User: The target is a TonB C-terminal domain-containing protein from Gammaproteobacteria.

Target sequence: MNRFVLLLSPLLLVACNSTSPPIEQSFAHLQVVEAELTSKKWHPLTRFPPRYPIEEARAGKEGCATVEYVITADYEIKNVKVTGSTSKYFAKQAKLNVTKWKWADLPKGIIEEPVKTHTRFEYCLEQGDGHCSATGFAAKSQCRGEDVVASIGYKIKR

Starting minibinder sequence: GLHFFYIIVDNKEEYRRLRRALLAIMKFSENGEEDWAKLRREVRKIVKNEDKLKEILKVIKTLEETEDDVYVQPPDLNGQQQQQ

This is the structural model for those sequences.
């Protein structure tokens, strides 16, 4: 009795549950389209900046993160991946931010096929000296991407 | 410690006014100025939205009452540009 139960039970339980294919493989052939969301057709998309992470604001640190993602024709955001960052805290806020943009408000038909792109997030502490500008980011950024979303904070020292 | 303020703005003009006010407060604090009533009068001229003015006045009150730094992020939830 125990010999038959042991032989049947181990073979059926384990191997099938651990190998679900990730969605990432469905889009692996897509090349990153540089600055896709800056194209005129995406004008209806409302994008707000990420929160400045409290850990980095407390430390007075600036930085960046680049997030790669896939946009489906139904505006589902898939395969969200940080491809570079200066801090895990900047990376986390950037990743969260992409999924929270107002995708649901878009008109149908902006794209007909999935598109892979990336966005560069720049986190800057405003000083009134212009370094938190597009020119300032282009000159000094450690992150890749021509589609830039800036998160601007104000640290007031007492 | 650090006091944290998130001030939501609805449009580009609100953002510009809050930025001007925050820069004025930063300069006041950097210069070691002590005339808080003058600062409040200046900020009231800049910030026209009553709810946003209340939030900025809380920033000023915190700076006056503590020796702690203050952090403010006025994110535009409608995706308006924050640089100007």
């Amino acid at each position: 009795m125990n010999r038959f139960v042991l032989l049947l039970s181990p073979l059926l339980l384990v191997a099938c549950n651990s190998t679900s294919p990730p969605i990432e493989q469905s889009f692996a052939h897509l090349q990153v389209v540089e600055a896709e969301l800056t194209s005129k057709k995406w004008h209806p998309l409302t994008r707000f900046p990420p929160r400045y992470p409290i850990e980095e604001a407390r430390a007075g640190k600036e930085g960046c993160a680049t997030v790669e993602y896939v946009i489906t024709a139904d505006y589902e955001i898939k395969n969200v991946k940080v491809t570079g960052s200066t801090s895990k805290y900047f990376a986390k806020q950037a990743k969260l931010n992409v999924t929270k943009w107002k995708w649901a408000d878009l008109p149908k038909g902006i794209i007909e096929e999935p598109v892979k792109t990336h966005t560069r997030f720049e986190y800057c502490l405003e000083q009134g000296d212009g370094h938190c500008s597009a020119t300032g980011f282009a000159a000094k950024s450690q992150c890749r991407g021509e589609d830039v979303v800036a998160s601007i904070g104000y640290k007031i020292k007492r | 410690g650090l006091h944290f303020f998130y001030i939501i703005v609805d449009n580009k003009e609100e953002y510009r006014r809050l930025r001007r006010a925050l820069l004025a407060i930063m300069k006041f604090s950097e210069n070691g100025e002590e005339d808080w009533a003058k600062l409040r009068r200046e900020v009231r001229k800049i910030v026209k939205n009553e709810d946003k003015l209340k939030e900025i006045l809380k920033v000023i009150k915190t700076l006056e009452e503590t020796e702690d730094d203050v952090y403010v992020q006025p994110p535009d939830l409608n995706g308006q540009q924050q640089q100007q």

Reply: All structures here are computed models, and the effects on binding are estimates that no experiment has tested.

User: Is the binder edit Leu77→Phe + Asn78→His predicted to enhance affinity, reduce it or leave it alone?

Reply: It is predicted to be affinity-neutral, so the starting design remains the parent sequence. In this binder loop, phenylalanine rests against the target's Phe48 just as leucine does. His78 gives up only asparagine's faint contact with target Thr46 and Lys102. The larger ring at 77 finds no new partner.

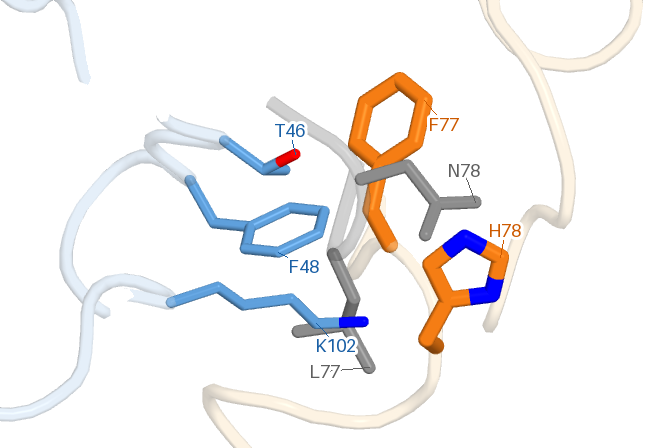
Leu77→Phe + Asn78→His near target Thr46, Phe48 and Lys102, with old side chains gray, new ones orange and target residues blue. Only one of the repeated predictions is pictured each time, with dashes for its possible hydrogen bonds; the text follows the consensus of the predictions, so the two can differ.

User: Relative to the parent sequence, is Ile25→Val a tighter or a looser binder?

Reply: Far looser, by prediction. Ile25, in the binder's first helix, lies against the target's Ile156, while the valine variant has no reliable bound structure. Valine is only one carbon smaller, which suggests that this hydrophobic contact needs isoleucine's full reach.

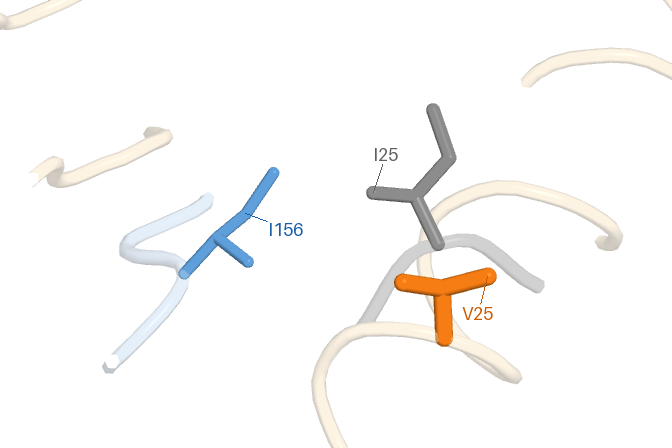
Ile25→Val beside target Ile156, with the variant laid onto the parent's pose.

User: Is Arg19→Lys + Asp69→Ser likely to make the binder stickier?

Reply: No, it is predicted to be much less sticky. In the parent, Arg19 of the first helix forms a salt bridge with target Glu126 and leans on target Tyr154. Asp69, in the binder's second strand, touches target Lys157 and hydrogen-bonds to the backbone of target Arg158. The variant cannot be placed with confidence, and either edit could be responsible.

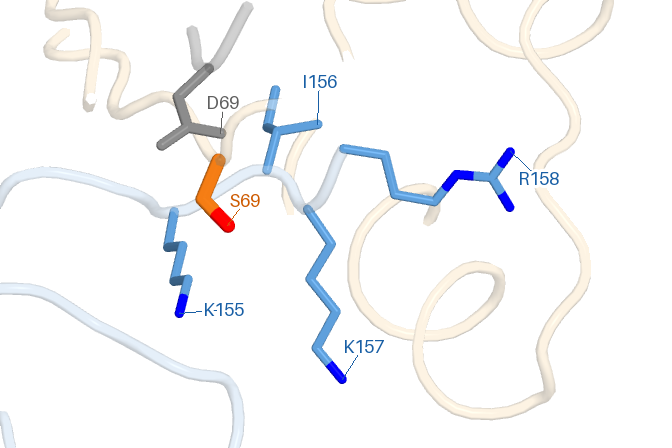
Asp69→Ser beside the target stretch from Lys155 to Arg158.

User: Would Leu2→Tyr + Gln73→Val outcompete the parent sequence for the target?

Reply: No, it is expected to lose badly. Binder Leu2, in the first strand, touches target Arg58. Binder Gln73, in the second, hydrogen-bonds to the target's Ser151 and the backbone of its Pro50 and Tyr52. Valine's side chain cannot make such bonds, which may explain why no convincing complex emerges, though the tyrosine could also contribute.

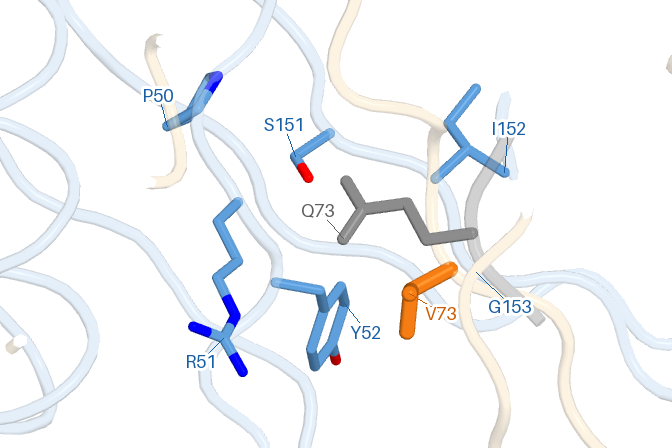
Gln73→Val among target Pro50, Arg51, Tyr52 and Ser151.

User: Is binding preserved in Asp76→Ala + Leu77→Asn?

Reply: Preserved and improved, according to the prediction, and this variant becomes the parent sequence. Binder Asn77 keeps leucine's contact with target Phe48, reaches target Thr46 and hydrogen-bonds to the backbone of target Arg47. Ala76 only grazes the target, as aspartate does, but removes a negative charge from the binder loop. Neither edit can take the credit alone.

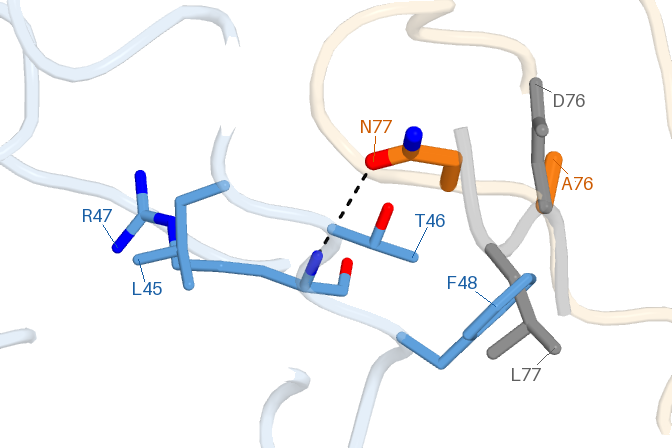
Asp76→Ala + Leu77→Asn near target Thr46, Arg47 and Phe48, with the old binder laid onto the new pose.

User: How would you categorise the effect of Leu23→Met + Leu63→Phe on affinity?

Reply: As strongly affinity-reducing in the model. Leu23, in the binder's first helix, meets target Gly128 and Tyr154, while Leu63, in its third, meets target Ile156 and Arg158. The variant has no dependable pose. Both replacements are hydrophobic, so shape probably matters at one or both sites.

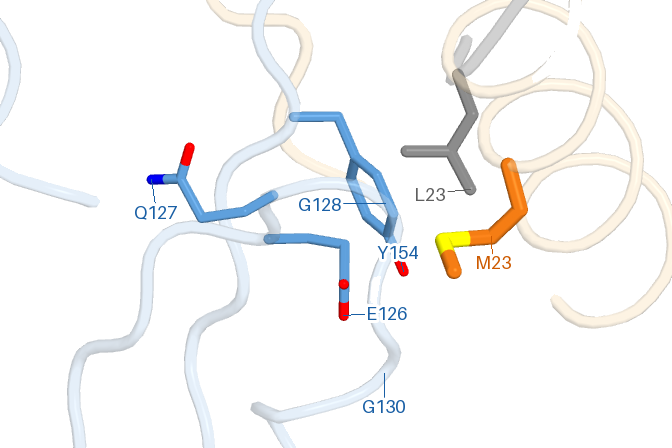
Leu23→Met near target Glu126, Gly128 and Tyr154.

User: Does Ala76→Asn + Asn77→Leu bind more tightly or more loosely than the parent sequence?

Reply: Neither; predicted affinity roughly matches, and the parent stays. Binder Leu77 loses the hydrogen bond to target Arg47 and only skims that loop, as does binder Asn76. That bond therefore looks dispensable, and the earlier gain may owe something to removing the binder's Asp76, which both designs lack.

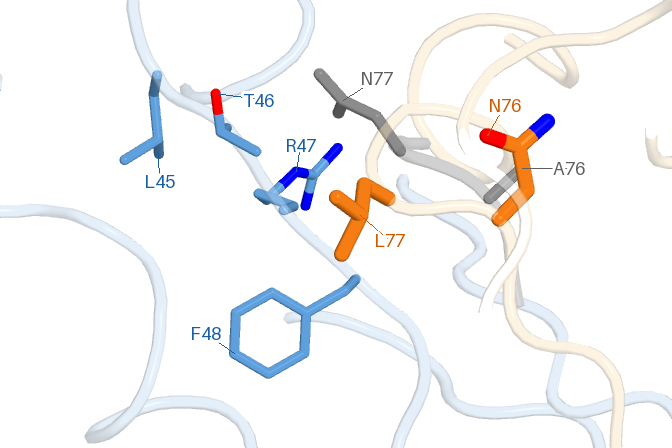
Ala76→Asn + Asn77→Leu beside target Thr46, Arg47 and Phe48.

User: Should Leu2→Phe + Gln84→Trp make the binder stickier?

Reply: No, predicted binding is about unchanged, so neither edit is kept. Binder Phe2 spreads across Ile54, Ala57 and Arg58 of a target helix, where leucine meets only Arg58. At the binder's tail, neither Gln84 nor Trp84 settles against the target. The helix appears to tolerate a ring without rewarding it.

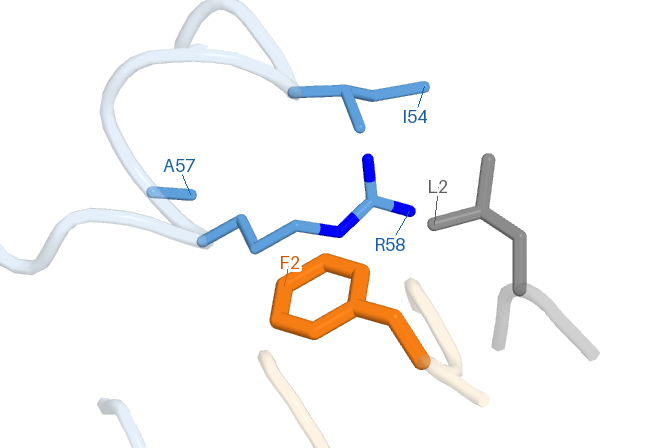
Leu2→Phe against target Ile54, Ala57 and Arg58.

User: Would Asp69→Tyr + Ala76→Met beat the parent sequence in competition for the target?

Reply: No, it is predicted to lose by a wide margin, with no trustworthy bound arrangement. Binder Ala76 hardly reaches the target, whereas binder Asp69 bonds to the backbone of target Arg158. The bulky tyrosine is thus the likelier culprit, although this pair does not isolate it.

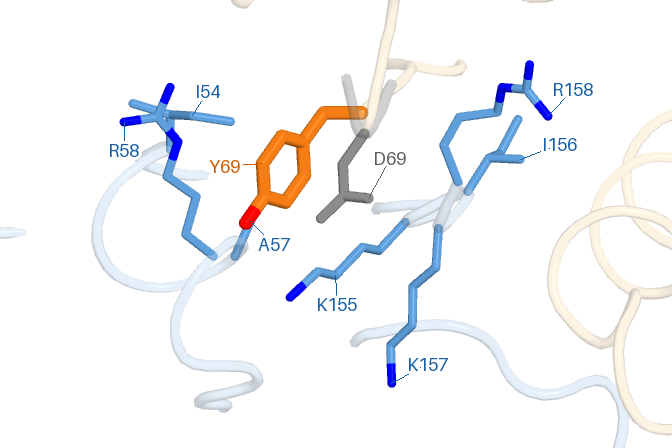
Asp69→Tyr near target Lys155, Lys157 and Arg158, with the variant laid onto the parent's pose.

User: Does Asp69→His alone preserve binding?

Reply: No, computed binding is greatly reduced. Binder His69 lies against target Lys155 and Lys157 but loses the hydrogen bond to target Arg158. It also lacks aspartate's negative charge, which plausibly suits this basic stretch. Elsewhere, binder Tyr71 loses touch with target Tyr154.

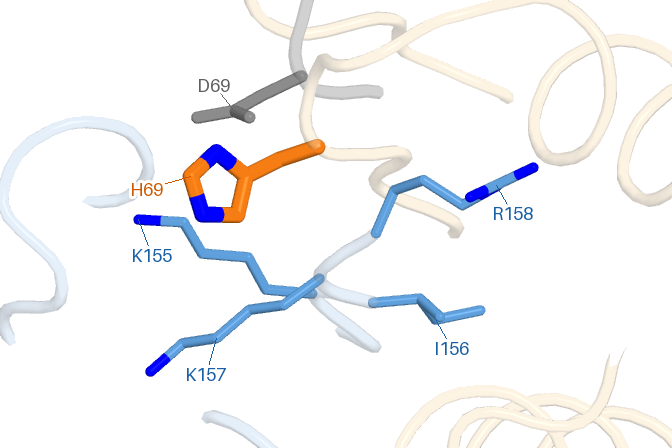
Asp69→His beside target Lys155, Lys157 and Arg158.

User: Is Leu63→Asp affinity-enhancing, affinity-reducing or neutral?

Reply: It is predicted to be sharply affinity-reducing. Binder Leu63 nestles against target Ile156 and Arg158, and its backbone hydrogen-bonds to the latter. With aspartate, the binder finds no convincing placement. Despite the nearby arginine, this site seems to need nonpolar bulk, whether for the interface or for the binder's own fold.

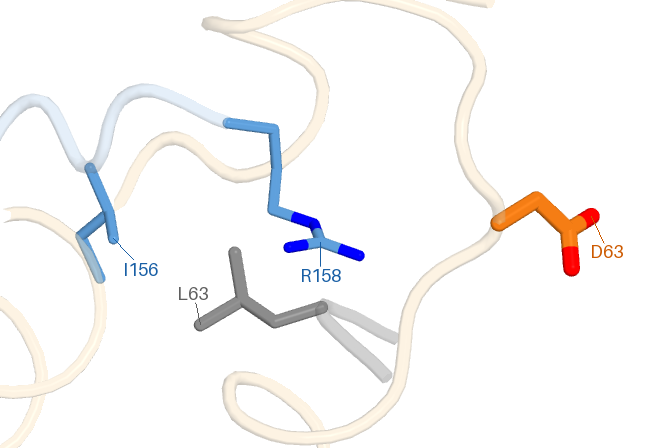
Leu63→Asp near target Ile156 and Arg158, with the variant laid onto the parent's pose.

User: Is Arg19→Lys + Val72→Leu tighter or looser than the parent sequence?

Reply: Much looser in the prediction, and its pose is uncertain. Binder Val72 pairs backbone to backbone with target Tyr154, and leucine is generally less suited to strands. Lysine keeps the charge of binder Arg19 but lacks its broad, flat tip for engaging target Glu126 and Tyr154. Both variants carrying this lysine fare poorly, yet neither tests it alone.

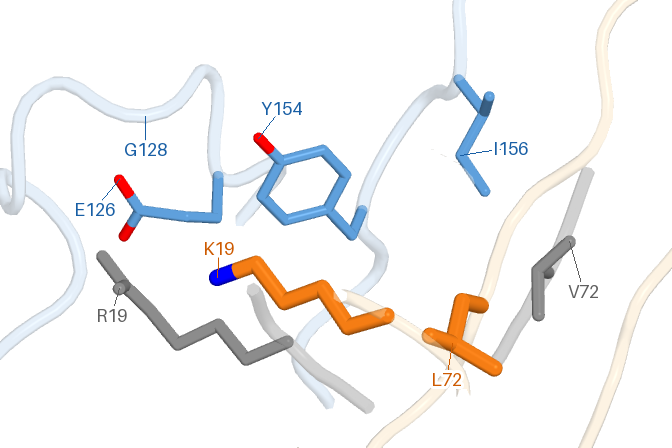
Arg19→Lys + Val72→Leu around target Glu126, Tyr154 and Ile156.

User: Is Gln84→Tyr likely to add stickiness?

Reply: No, modelled binding is about the same, and the parent stays. Binder Gln84 has no lasting partner, while tyrosine reaches the target's Ser133, Phe137, Val148 and Ala150. These contacts bring no evident benefit, perhaps because pinning down a flexible tail has its own cost.

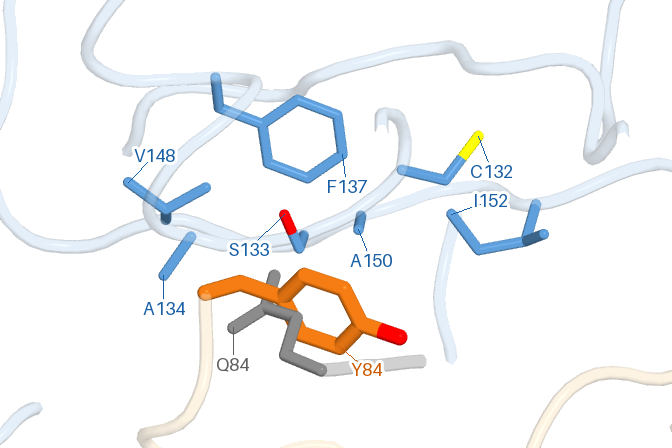
Gln84→Tyr among target Ser133, Phe137, Val148 and Ala150, with the old binder laid onto the new pose.

User: Would Asn77→Trp outcompete the parent sequence?

Reply: No, it is expected to lose. Binder Trp77 merely brushes target Thr46, giving up asparagine's contact with target Phe48 and its bond to target Arg47. Farther away, binder Tyr15 and Leu23 lose their hold on target Tyr154. The large ring may fit poorly enough to disturb the wider interface.

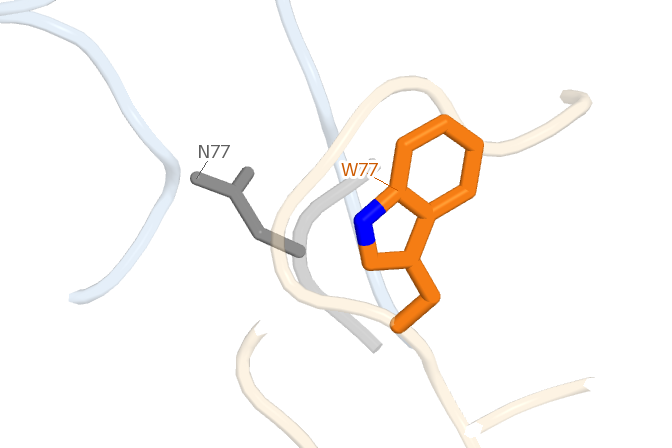
Asn77→Trp, with the old binder laid onto the new pose and no target residue close enough to draw.

User: Is binding preserved with Glu67→Lys?

Reply: Yes, it is predicted to be essentially preserved, and the parent is unchanged. Glu67, in a binder loop, makes only glancing contact with target Arg158. Lysine puts a like charge near that arginine at no apparent cost, suggesting that charge matters little at this edge position.

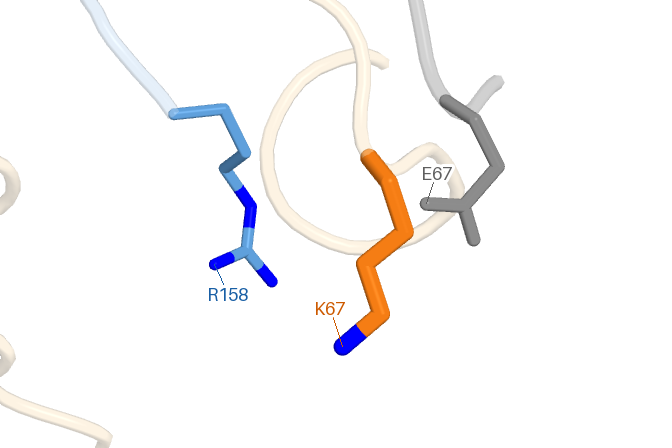
Glu67→Lys beside target Arg158.

User: Which category fits Tyr71→Phe: enhancing, reducing or neutral?

Reply: Affinity-enhancing, by prediction, so it joins the parent sequence. In the binder's second strand, the ring keeps its contacts with the target's Tyr52, Ala57, Gly153, Tyr154 and Lys155. It also regains one with target Leu125, seen in the starting design. Dropping the hydroxyl plausibly lets it sit more comfortably in this largely nonpolar pocket.

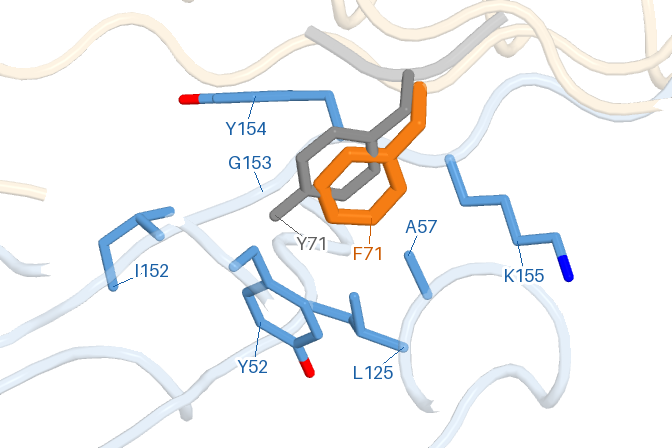
Tyr71→Phe among target Tyr52, Ala57, Leu125 and Tyr154.

User: Against that parent sequence, is Asp69→Asn tighter or looser?

Reply: It is predicted to be far looser, with no credible bound pose. Asparagine is close in size to binder Asp69 and can still form hydrogen bonds, but it is neutral. Together with the other replacements here, this points to a need for the carboxylate beside target Lys157 and Arg158.

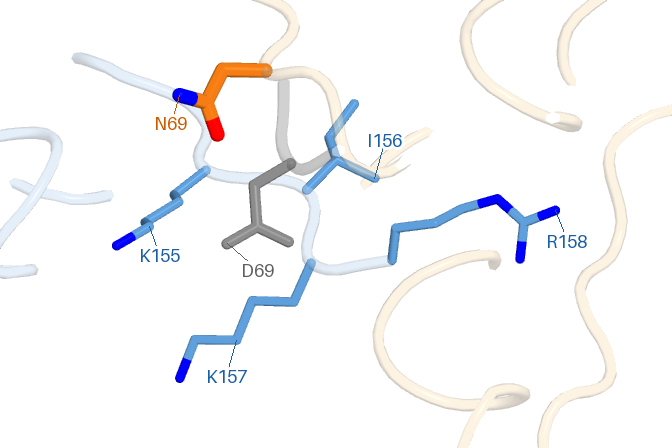
Asp69→Asn near target Lys157 and Arg158, with the variant laid onto the parent's pose.

User: Is Leu23→Met + Gln73→Phe likely to be stickier?

Reply: No, it is expected to be far less sticky. Binder Phe73 loses glutamine's hydrogen bonds and lies against target Tyr52, Ala57, Leu125 and Gly153. It seems to intrude on the pocket of binder Phe71, which loses contact with target Tyr52. Binder Met23 keeps target Tyr154 but loses target Gly128, and the salt bridge from binder Arg19 disappears. The blame cannot be divided between the edits.

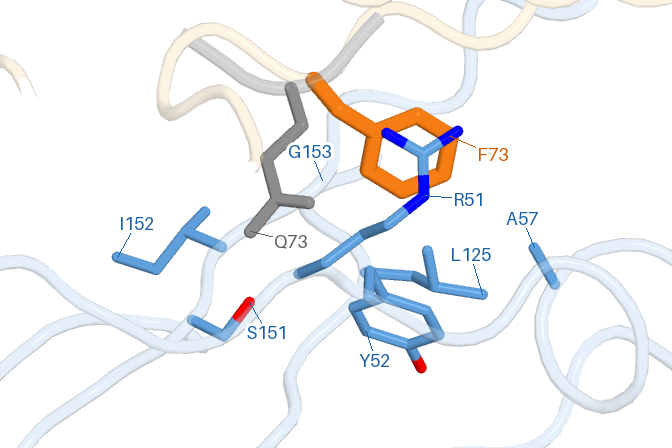
Gln73→Phe among target Tyr52, Ala57, Leu125 and Gly153.

User: Which design comes out best overall?

Reply: The one carrying Tyr71→Phe + Asp76→Ala + Leu77→Asn. It has a confidently modelled interface and is predicted to bind far better than the start.

Final sequence: GLHFFYIIVDNKEEYRRLRRALLAIMKFSENGEEDWAKLRREVRKIVKNEDKLKEILKVIKTLEETEDDVFVQPPANNGQQQQQ

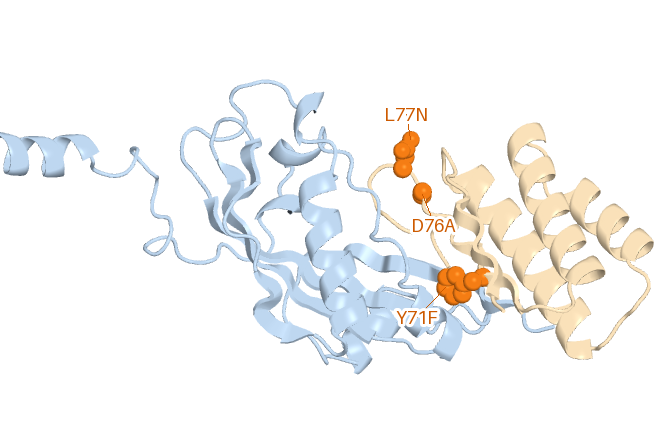
The final complex, with the target pale blue, the binder pale orange and side chains that differ from the start as orange spheres.

User: What does this target want from a binder?

Reply: The predictions favor a binder strand that pairs with the target's, with binder Val70 and Val72 bonding to the backbone of target Ile156 and Tyr154. Along that binder strand, they favor a negative Asp69 by the target's basic end, a nonpolar Phe71 in the pocket, and Gln73 for hydrogen bonds.

From the binder's helices, they favor closely fitting aliphatic side chains, notably Ile25 and Leu63, around target Ile156. Binder Arg19, bridging to target Glu126, and binder Leu23, against target Tyr154, also look worth keeping, though that evidence comes only from paired edits.

The binder loop is more forgiving. In the final model, binder Asn78 takes over from Asn77 in contacting target Thr46 and Arg47, so the exact arrangement there is uncertain. The predictions argue against neutralising binder position 69, shortening 25, putting an acid at 63 or tryptophan at 77, and probably against a hydrophobic residue at 73. Extra contacts at the binder's ends bring no clear predicted gain.